# Mutating an antibody Fv against the toxin RelE

The target, the bacterial addiction module toxin RelE: MPLHIVRKLQAWIDDVEDVGLSEVRKIPGYHDEPLKGNRTGQRSIRLSKAYRAIYIIDQEGTIEIVKLLEISKHGY

The starting Fv: VH: QVQLVQSGAEVKKPGASVKVSCKGSGYTFTDYVMHWVRQAPGQRLEWIGEISTDAGYTKYNQKFKGRVTLTVDISASTAYMELSSLRSEDTAVYYCARTDFDDFFYLDIWGQGTLVTVSS VL: DVVMTQSPLSLPVTPGEPASISCRSSQSLDRVRLSNGLNWYLQKPGQSPQLLIYGVSNRASGVPDRFSGSGSGTDFTLKISRVEAEDVGVYYCMQSNLYPYTFGQGTKVEIK

The predicted pose of the binder on its target:
């Protein structure tokens, strides 16, 4: 996985730890959105045109990265 | 050549709705977020909202929430802004503009603008 | 909302002279992990805005090097080292650190 994507994910995680998720959602560009269907209760952020991170918030309020997805040519 | 081409000027009465289109060409439409910004006469530019062109997720300036709806038609590479319950203070030039998904800090290409005039 | 305040609002210039436009934000735009979202636009007469500077100091593609941006915290500056006739128009700063995106009032640059 490209280093700049790992750095962007870590920056998001660190921002959430510093100011909390509600404040980070005010920052443009991450496209934090709820997921549906089989992933109801999970959320995604977009790290680039090609990468998303899927995360959850557990009962203790801990953020857990469930999956890191490559959206190569978005399934073409 | 990258272009955003908007629909033509509109004249509306108070209480009506207007729908402005913005067609993108010369680039991959779903690689960019589409924004809408307006400029009333003698006033500063005012951000209305944005829509992700791949998923349709929207963010609105709270000032317009409840009166504005942003949509996209991916197959037509076209974004739409609909503003309802028009008032005279909604008279403005309305612009579409894009940002890169990877770069969320600035609006790099703007449409030509659409004048919407609201008068009795 | 982050309030952006420009000065001056009107800036008559003689061609070949330098020009300087100030933009102040109501809160710091400095960020530890991301670039500052402070951007500059020019709206030439009868045209839509066009991007000049992004992320405080980066020139957009095709923008002449006589344009430069600087600043940090709450204070930002756009400089034109030698104003040319095609530089007339209204200059806006914009912040994109926080929703909603907000713009300054604009600075009208005109040849005197």
């Amino acid at each position: 996985m490209p280093l700049h994507i790992v750095r962007k994910l870590q920056a998001w995680i660190d921002d959430v730890e510093d100011v909390g998720l509600s404040e980070v959602r005010k920052i443009p560009g991450y496209h934090d959105e709820p997921l549906k269907g089989n992933r109801t209760g999970q959320r995604s952020i977009r790290l680039s045109k090609a990468y998303r991170a899927i995360y959850i918030i557990d009962q203790e309020g801990t953020i857990e990265i469930v999956k890191l997805l490559e959206i190569s040519k978005h399934g073409y | 050549q990258v272009q955003l081409v908007q629909s033509g000027a509109e004249v509306k009465k108070p209480g009506a709705s207007v729908k402005v289109s913005c067609k993108g060409s010369g680039y991959t439409f779903t690689d960019y977020v589409m924004h809408w910004v307006r400029q009333a006469p003698g006033q500063r530019l005012e951000w209305i909202g944005e829509i992700s062109t791949d998923a349709g997720y929207t963010k609105y300036n709270q000032k317009f929430k409840g009166r504005v709806t942003l949509t996209v038609d991916i197959s037509a590479s076209t974004a739409y802004m609909e503003l309802s319950s028009l008032r005279s203070e909604d008279t403005a030039v309305y612009y579409c503009a894009r940002t890169d998904f990877d770069d969320f800090f600035y609006l790099d290409i703007w449409g030509q603008g659409t004048l919407v005039t609201v008068s009795s | 909302d982050v309030v952006m305040t420009q000065s001056p609002l009107s800036l008559p210039v003689t061609p070949g002279e330098p020009a300087s436009i100030s933009c102040r934000s109501s809160q710091s735009l400095d960020r530890v992990r991301l670039s500052n979202g402070l951007n500059w636009y020019l709206q030439k007469p009868g045209q839509s805005p066009q991007l000049l500077i992004y992320g405080v100091s980066n020139r957009a593609s095709g923008v002449p090097d006589r344009f430069s941006g600087s600043g940090s915290g709450t204070d930002f500056t756009l400089k034109i080292s030698r104003v040319e006739a095609e530089d007339v128009g209204v200059y806006y700063c914009m912040q994109s650190n926080l929703y909603p995106y907000t713009f300054g009032q604009g600075t009208k640059v005109e040849i005197k």

Residues are numbered sequentially along each chain, not by an antibody scheme. Every structure and binding outcome here is computed, and none comes from an assay.

The heavy chain meets a basic patch of RelE (Arg46, Lys49 and Arg52), along with His31 and Glu33. The light chain covers RelE Lys26 to Pro28 and reaches an acidic helix bearing Asp14, Asp15 and Asp18. Each mutant is compared with the baseline, the best design so far.

## Heavy-chain Asp102Glu, light-chain Leu98Gln

With glutamate in place of heavy-chain Asp102 and glutamine in place of light-chain Leu98, the Fv is predicted to bind about as tightly as the baseline. Glutamate keeps the contacts with RelE Ser48 and Lys49, and glutamine still lies against RelE Lys26. Neither mutation is kept.

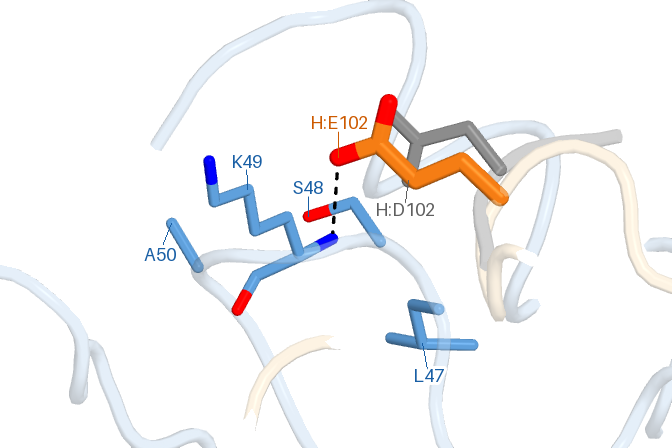
Heavy-chain Asp102 (gray) and its glutamate replacement (orange), with RelE Leu47 to Ala50 (blue). These views use one predicted model apiece and draw its polar contacts as dashes; a bond that most other predictions lack is treated as absent in the text.

## Heavy-chain Glu50Tyr and Asp102Gln

Our model suggests that tyrosine in place of heavy-chain Glu50, with glutamine in place of Asp102, hinders recognition. Glu50 only grazes RelE His31, whereas Asp102 hydrogen-bonds to the backbone of RelE Lys49. The mutant cannot be placed reliably, so the cause remains open.

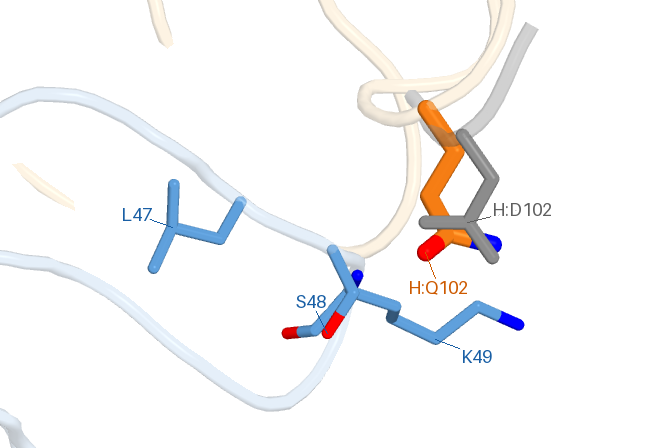
Glutamine in place of heavy-chain Asp102, with RelE Leu47, Ser48 and Lys49.

## Heavy-chain Tyr57His, light-chain Arg33Pro

The predicted outcome for histidine in place of heavy-chain Tyr57 and proline in place of light-chain Arg33 is a loss. Tyr57 rests on RelE Glu33, and Arg33 forms salt bridges with the acidic helix. Proline cannot supply that charge, a plausible cost, though the mutant's pose is uncertain and histidine may contribute.

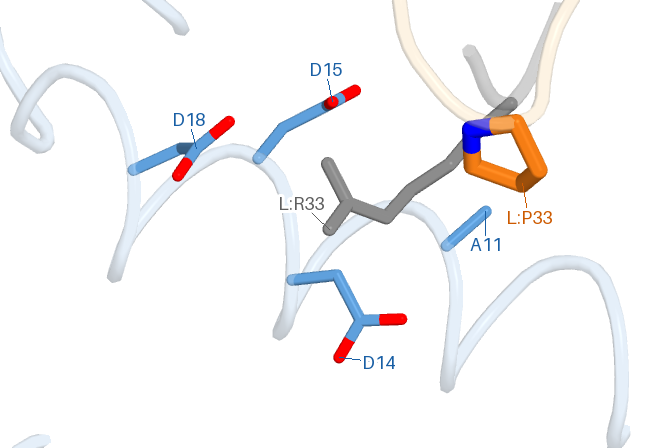
Proline in place of light-chain Arg33, with RelE Ala11, Asp14, Asp15 and Asp18.

## Light-chain Asn97Val

The mutant with valine in place of light-chain Asn97 is expected to bind much as the baseline does. Both side chains merely skim RelE Lys26 to Pro28. Some packing appears elsewhere, while light-chain Arg33 loses its salt bridge to RelE Asp14. Asparagine stays.

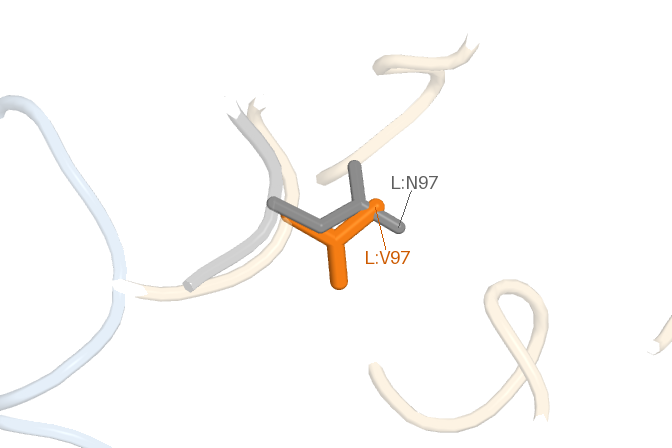
Valine in place of light-chain Asn97, with no RelE residue close enough to draw.

## Heavy-chain Asp100Tyr and Phe101Trp

Modelling suggests that tyrosine in place of heavy-chain Asp100 and tryptophan in place of Phe101 together impair recognition. Asp100 pairs with RelE Lys49, and Phe101 sits against RelE His31 and Arg46. Lost charge or added bulk could be responsible, but there is no dependable pose to consult.

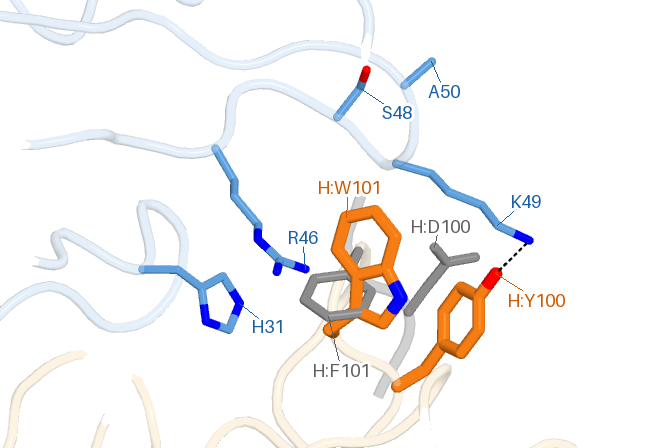
Tyrosine and tryptophan in place of heavy-chain Asp100 and Phe101, with RelE His31, Arg46 and Lys49.

## Heavy-chain Phe104Asn, light-chain Leu98Trp

For asparagine in place of heavy-chain Phe104 and tryptophan in place of light-chain Leu98, the computed outcome is a gain. Asparagine gives up phenylalanine's packing on RelE Pro28 and Gly29, while the broad tryptophan ring reaches RelE Ile27 as well as Lys26. Heavy-chain Asp54 loses its salt bridge to RelE Arg52. Neither mutation can be credited alone, and both enter the baseline.

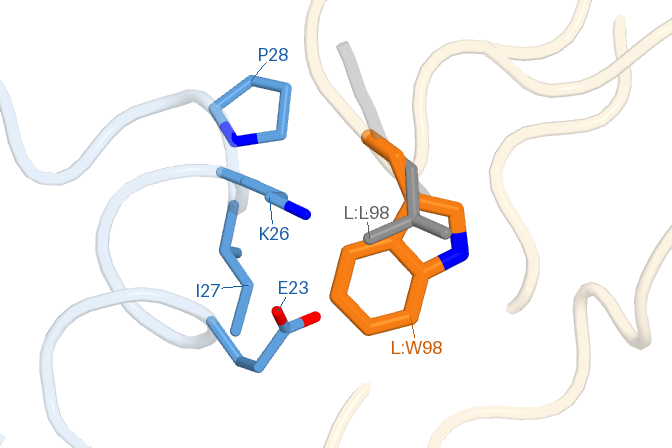
Tryptophan in place of light-chain Leu98, with RelE Glu23, Lys26, Ile27 and Pro28.

## Heavy-chain Ala55Thr

With threonine in place of heavy-chain Ala55, the Fv is predicted to bind more tightly than the baseline. Alanine scarcely reaches RelE Arg46 and Arg52, whereas threonine, which carries a hydroxyl, hydrogen-bonds to RelE Glu33.

Its heavy-chain neighbours respond: Asp54 regains RelE Arg52, Tyr57 meets RelE Pro34, and Lys59 bonds to the backbone of RelE Asp32. Although some packing is lost elsewhere, the new bond probably helps seat this loop. Threonine is carried forward.

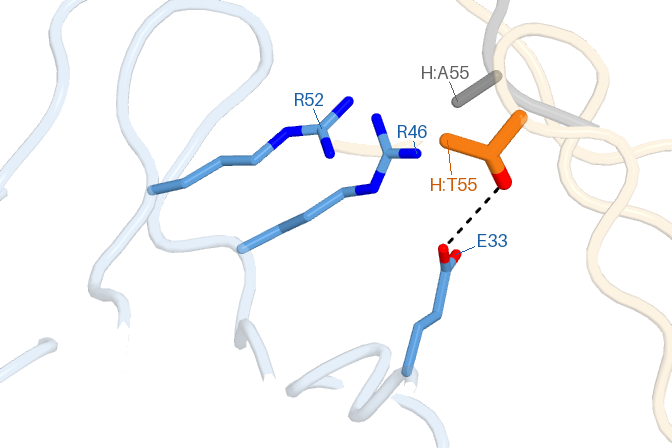
Threonine in place of heavy-chain Ala55, with RelE Glu33, Arg46 and Arg52.

## Heavy-chain Asp102Glu

Our model suggests that glutamate in place of heavy-chain Asp102 leaves recognition about the same. In this baseline, aspartate adds a salt bridge with RelE Lys49 to its earlier contacts. Glutamate loses these and only brushes RelE Lys8 and Gly29, so the contacts do not explain the tie. Aspartate stays.

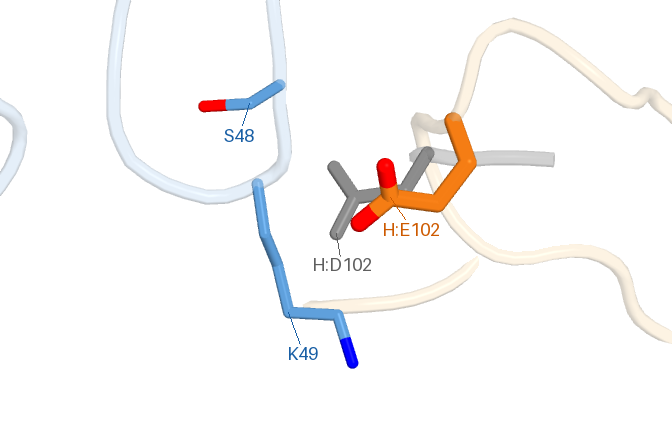
Glutamate in place of heavy-chain Asp102, with RelE Ser48 and Lys49.

## Light-chain Asn97His and Tyr99Asn

Histidine in place of light-chain Asn97, with asparagine in place of Tyr99, gives a predicted loss. Position 97 remains peripheral, and position 99 keeps its backbone bond to RelE Lys26 and its packing on Lys26 and Pro28. Light-chain Trp98, however, loses touch with that lysine, which may reflect a shifted loop.

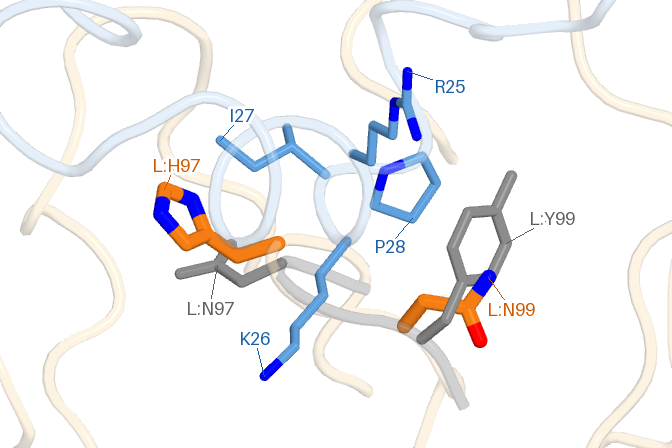
Histidine and asparagine in place of light-chain Asn97 and Tyr99, with RelE Arg25 to Pro28.

## Light-chain Tyr99Ile

The mutant with isoleucine in place of light-chain Tyr99 is expected to bind less tightly than the baseline. The backbone bond to RelE Lys26 and the contact with Pro28 survive, but packing against Lys26 disappears. A flat ring probably suits this surface better than a branched side chain.

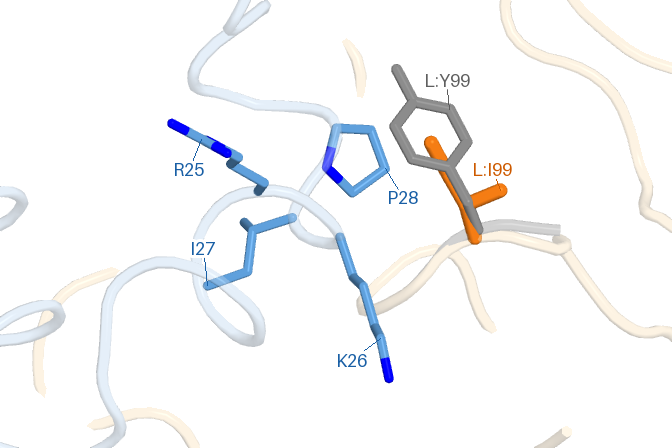
Isoleucine in place of light-chain Tyr99, with RelE Arg25 to Pro28.

## Heavy-chain Asp102Ser, light-chain Tyr99Leu

In the model, serine in place of heavy-chain Asp102 and leucine in place of light-chain Tyr99 greatly hinder recognition. Leucine, like isoleucine, fails to pack against RelE Lys26. Serine lets go of RelE Ser48 and Lys49, and heavy-chain Asp100 also loses its salt bridge to that lysine. Weakening both chains' contacts may explain the size of the drop.

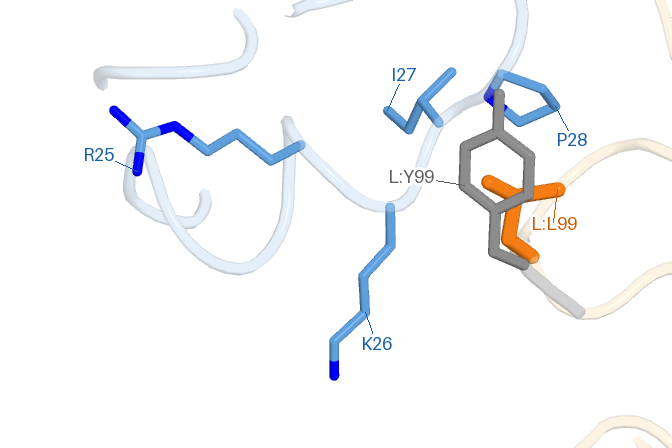
Leucine in place of light-chain Tyr99, with RelE Arg25 to Pro28.

## Heavy-chain Thr30Leu and Asp102Leu

The computed outcome for leucine in place of both heavy-chain Thr30 and Asp102 is a loss. Position 30 makes no lasting contact either way. Leu102 abandons RelE Ser48 and Lys49, and heavy-chain Asp54 ends up near the like charge of RelE Glu33. The missing acid at 102 is a likely contributor, though it is not isolated.

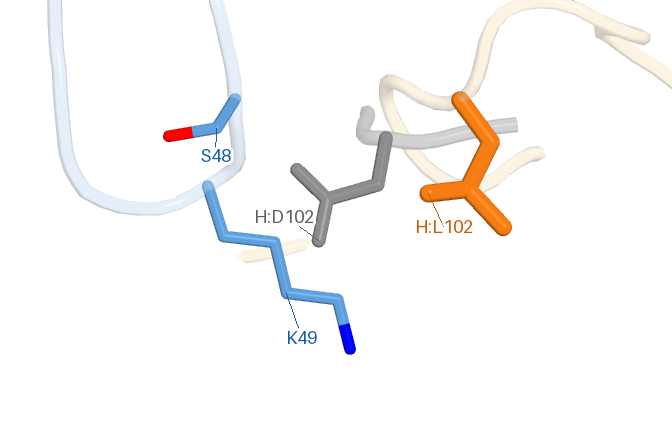
Leucine in place of heavy-chain Asp102, with RelE Ser48 and Lys49.

## Heavy-chain Tyr57Met, light-chain Arg31Trp

With methionine in place of heavy-chain Tyr57 and tryptophan in place of light-chain Arg31, predicted binding is weaker than the baseline's. Methionine retains RelE Glu33 but misses Pro34. Tryptophan lies on RelE Val19, where arginine only grazes Ile27, and light-chain Arg33 loses its salt bridge to RelE Asp14. Extra light-chain packing apparently fails to offset the losses.

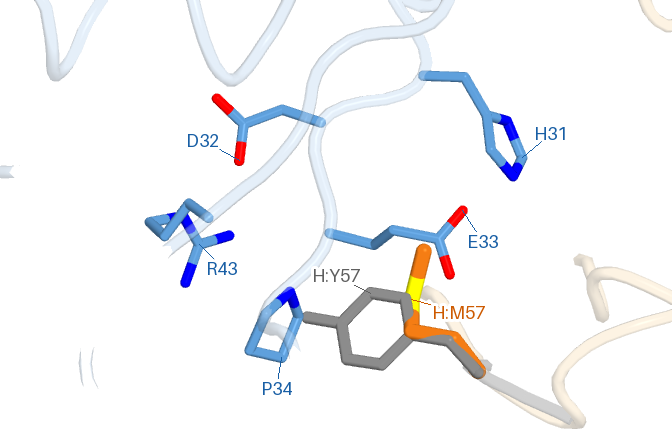
Methionine in place of heavy-chain Tyr57, with RelE His31 to Pro34 and Arg43.

## Light-chain Val32Phe and Trp98Leu

Our model suggests that phenylalanine in place of light-chain Val32, with leucine in place of Trp98, enhances recognition. Valine has no stable contact, but phenylalanine spans RelE Asp15, Val19 and Ile27. Leucine keeps RelE Lys26 and releases Ile27.

Nearby, light-chain Arg31 gains a salt bridge to RelE Glu23, and light-chain Arg33 trades its bridge with RelE Asp14 for new contacts with Asp15. The ring plausibly helps by covering a hydrophobic patch, although the mutations are not separated. Both join the baseline.

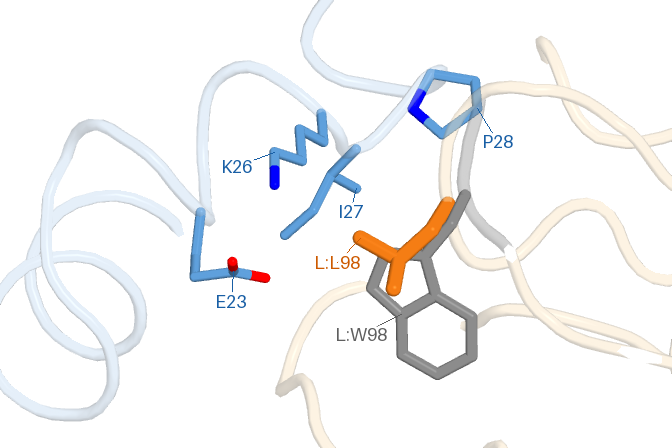
Leucine in place of light-chain Trp98, with RelE Glu23, Lys26, Ile27 and Pro28.

## Heavy-chain Thr55Ala, light-chain Phe32Val

Alanine in place of heavy-chain Thr55 and valine in place of light-chain Phe32 give a large predicted loss. The hydrogen bonds to RelE Glu33 and Asp32 vanish, as does the ring's packing. This supports the value of the pair without apportioning it.

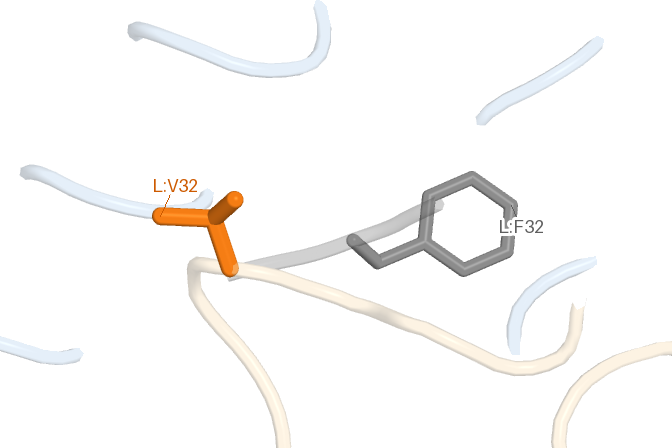
Valine in place of light-chain Phe32, with the old binder laid onto the new pose and no RelE residue close enough to draw.

## Heavy-chain Ser52Gly

The mutant with glycine in place of heavy-chain Ser52 is expected to bind less tightly than the baseline. Serine hardly touches RelE Glu33 and Arg46, and glycine only skims His31. Yet heavy-chain Thr55 loses RelE Glu33, and heavy-chain Tyr57 loses RelE Pro34. Serine may support a loop shape that flexible glycine does not hold.

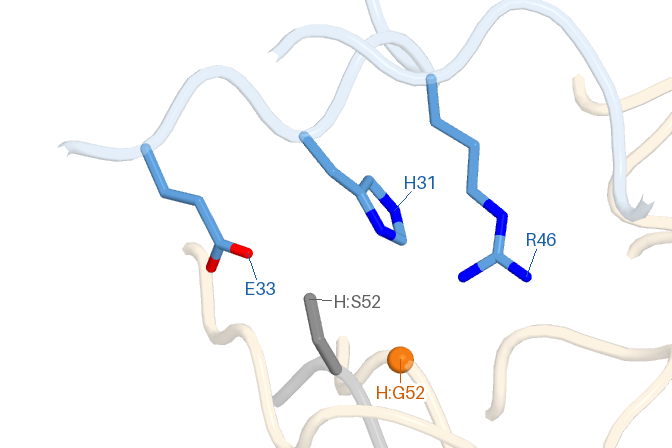
Glycine in place of heavy-chain Ser52, with RelE His31, Glu33 and Arg46.

## Light-chain Asp30Ser and Leu98Gln

Modelling suggests that serine in place of light-chain Asp30 and glutamine in place of Leu98 have little effect on recognition. Position 30 has no persistent contact in either form, and glutamine rests on RelE Lys26 as leucine does. The baseline stands.

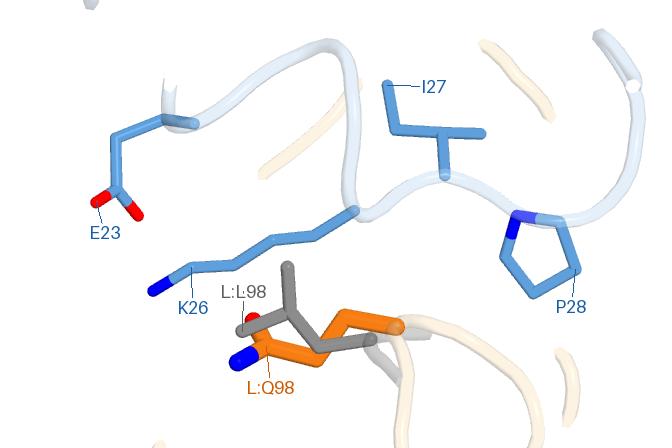
Glutamine in place of light-chain Leu98, with RelE Glu23, Lys26, Ile27 and Pro28.

## What RelE wants from a binder

The best design overall: VH: QVQLVQSGAEVKKPGASVKVSCKGSGYTFTDYVMHWVRQAPGQRLEWIGEISTDTGYTKYNQKFKGRVTLTVDISASTAYMELSSLRSEDTAVYYCARTDFDDNFYLDIWGQGTLVTVSS VL: DVVMTQSPLSLPVTPGEPASISCRSSQSLDRFRLSNGLNWYLQKPGQSPQLLIYGVSNRASGVPDRFSGSGSGTDFTLKISRVEAEDVGVYYCMQSNLYPYTFGQGTKVEIK

It differs from the start by heavy-chain Thr55 and Asn104 and light-chain Phe32, and is predicted to bind far better. In its confidently modelled interface, Asn104 hydrogen-bonds to the backbone of RelE Pro28.

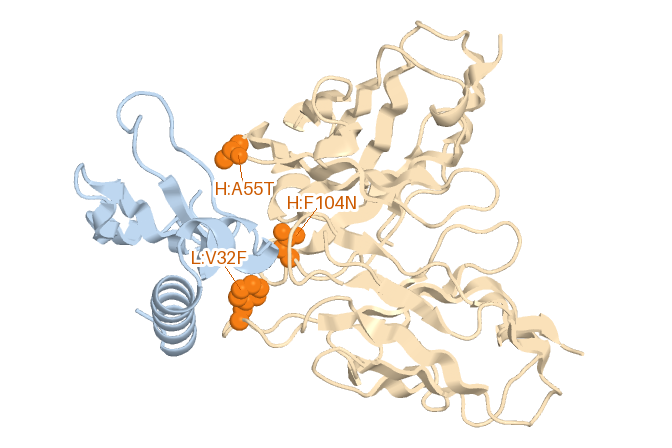
The final complex, with RelE pale blue, the Fv pale orange and side chains that differ from the start as orange spheres.

On the heavy chain, the predictions favor acids at 54, 100 and 102 facing RelE's basic patch, and aromatic rings at 57 and 101. They also favor threonine at 55 to bond with RelE Glu33, supported by serine at 52.

On the light chain, they favor phenylalanine at 32 over RelE Val19 and Ile27, arginine at 33 against the acidic helix, and tyrosine at 99 on RelE Lys26 and Pro28. Light-chain position 98 appears more tolerant.

The predictions argue against glycine at heavy-chain 52 and nonaromatic replacements for light-chain Tyr99. Removing the charge at heavy-chain 100 or 102, or at light-chain 33, also looks costly, though that evidence comes only from paired mutations.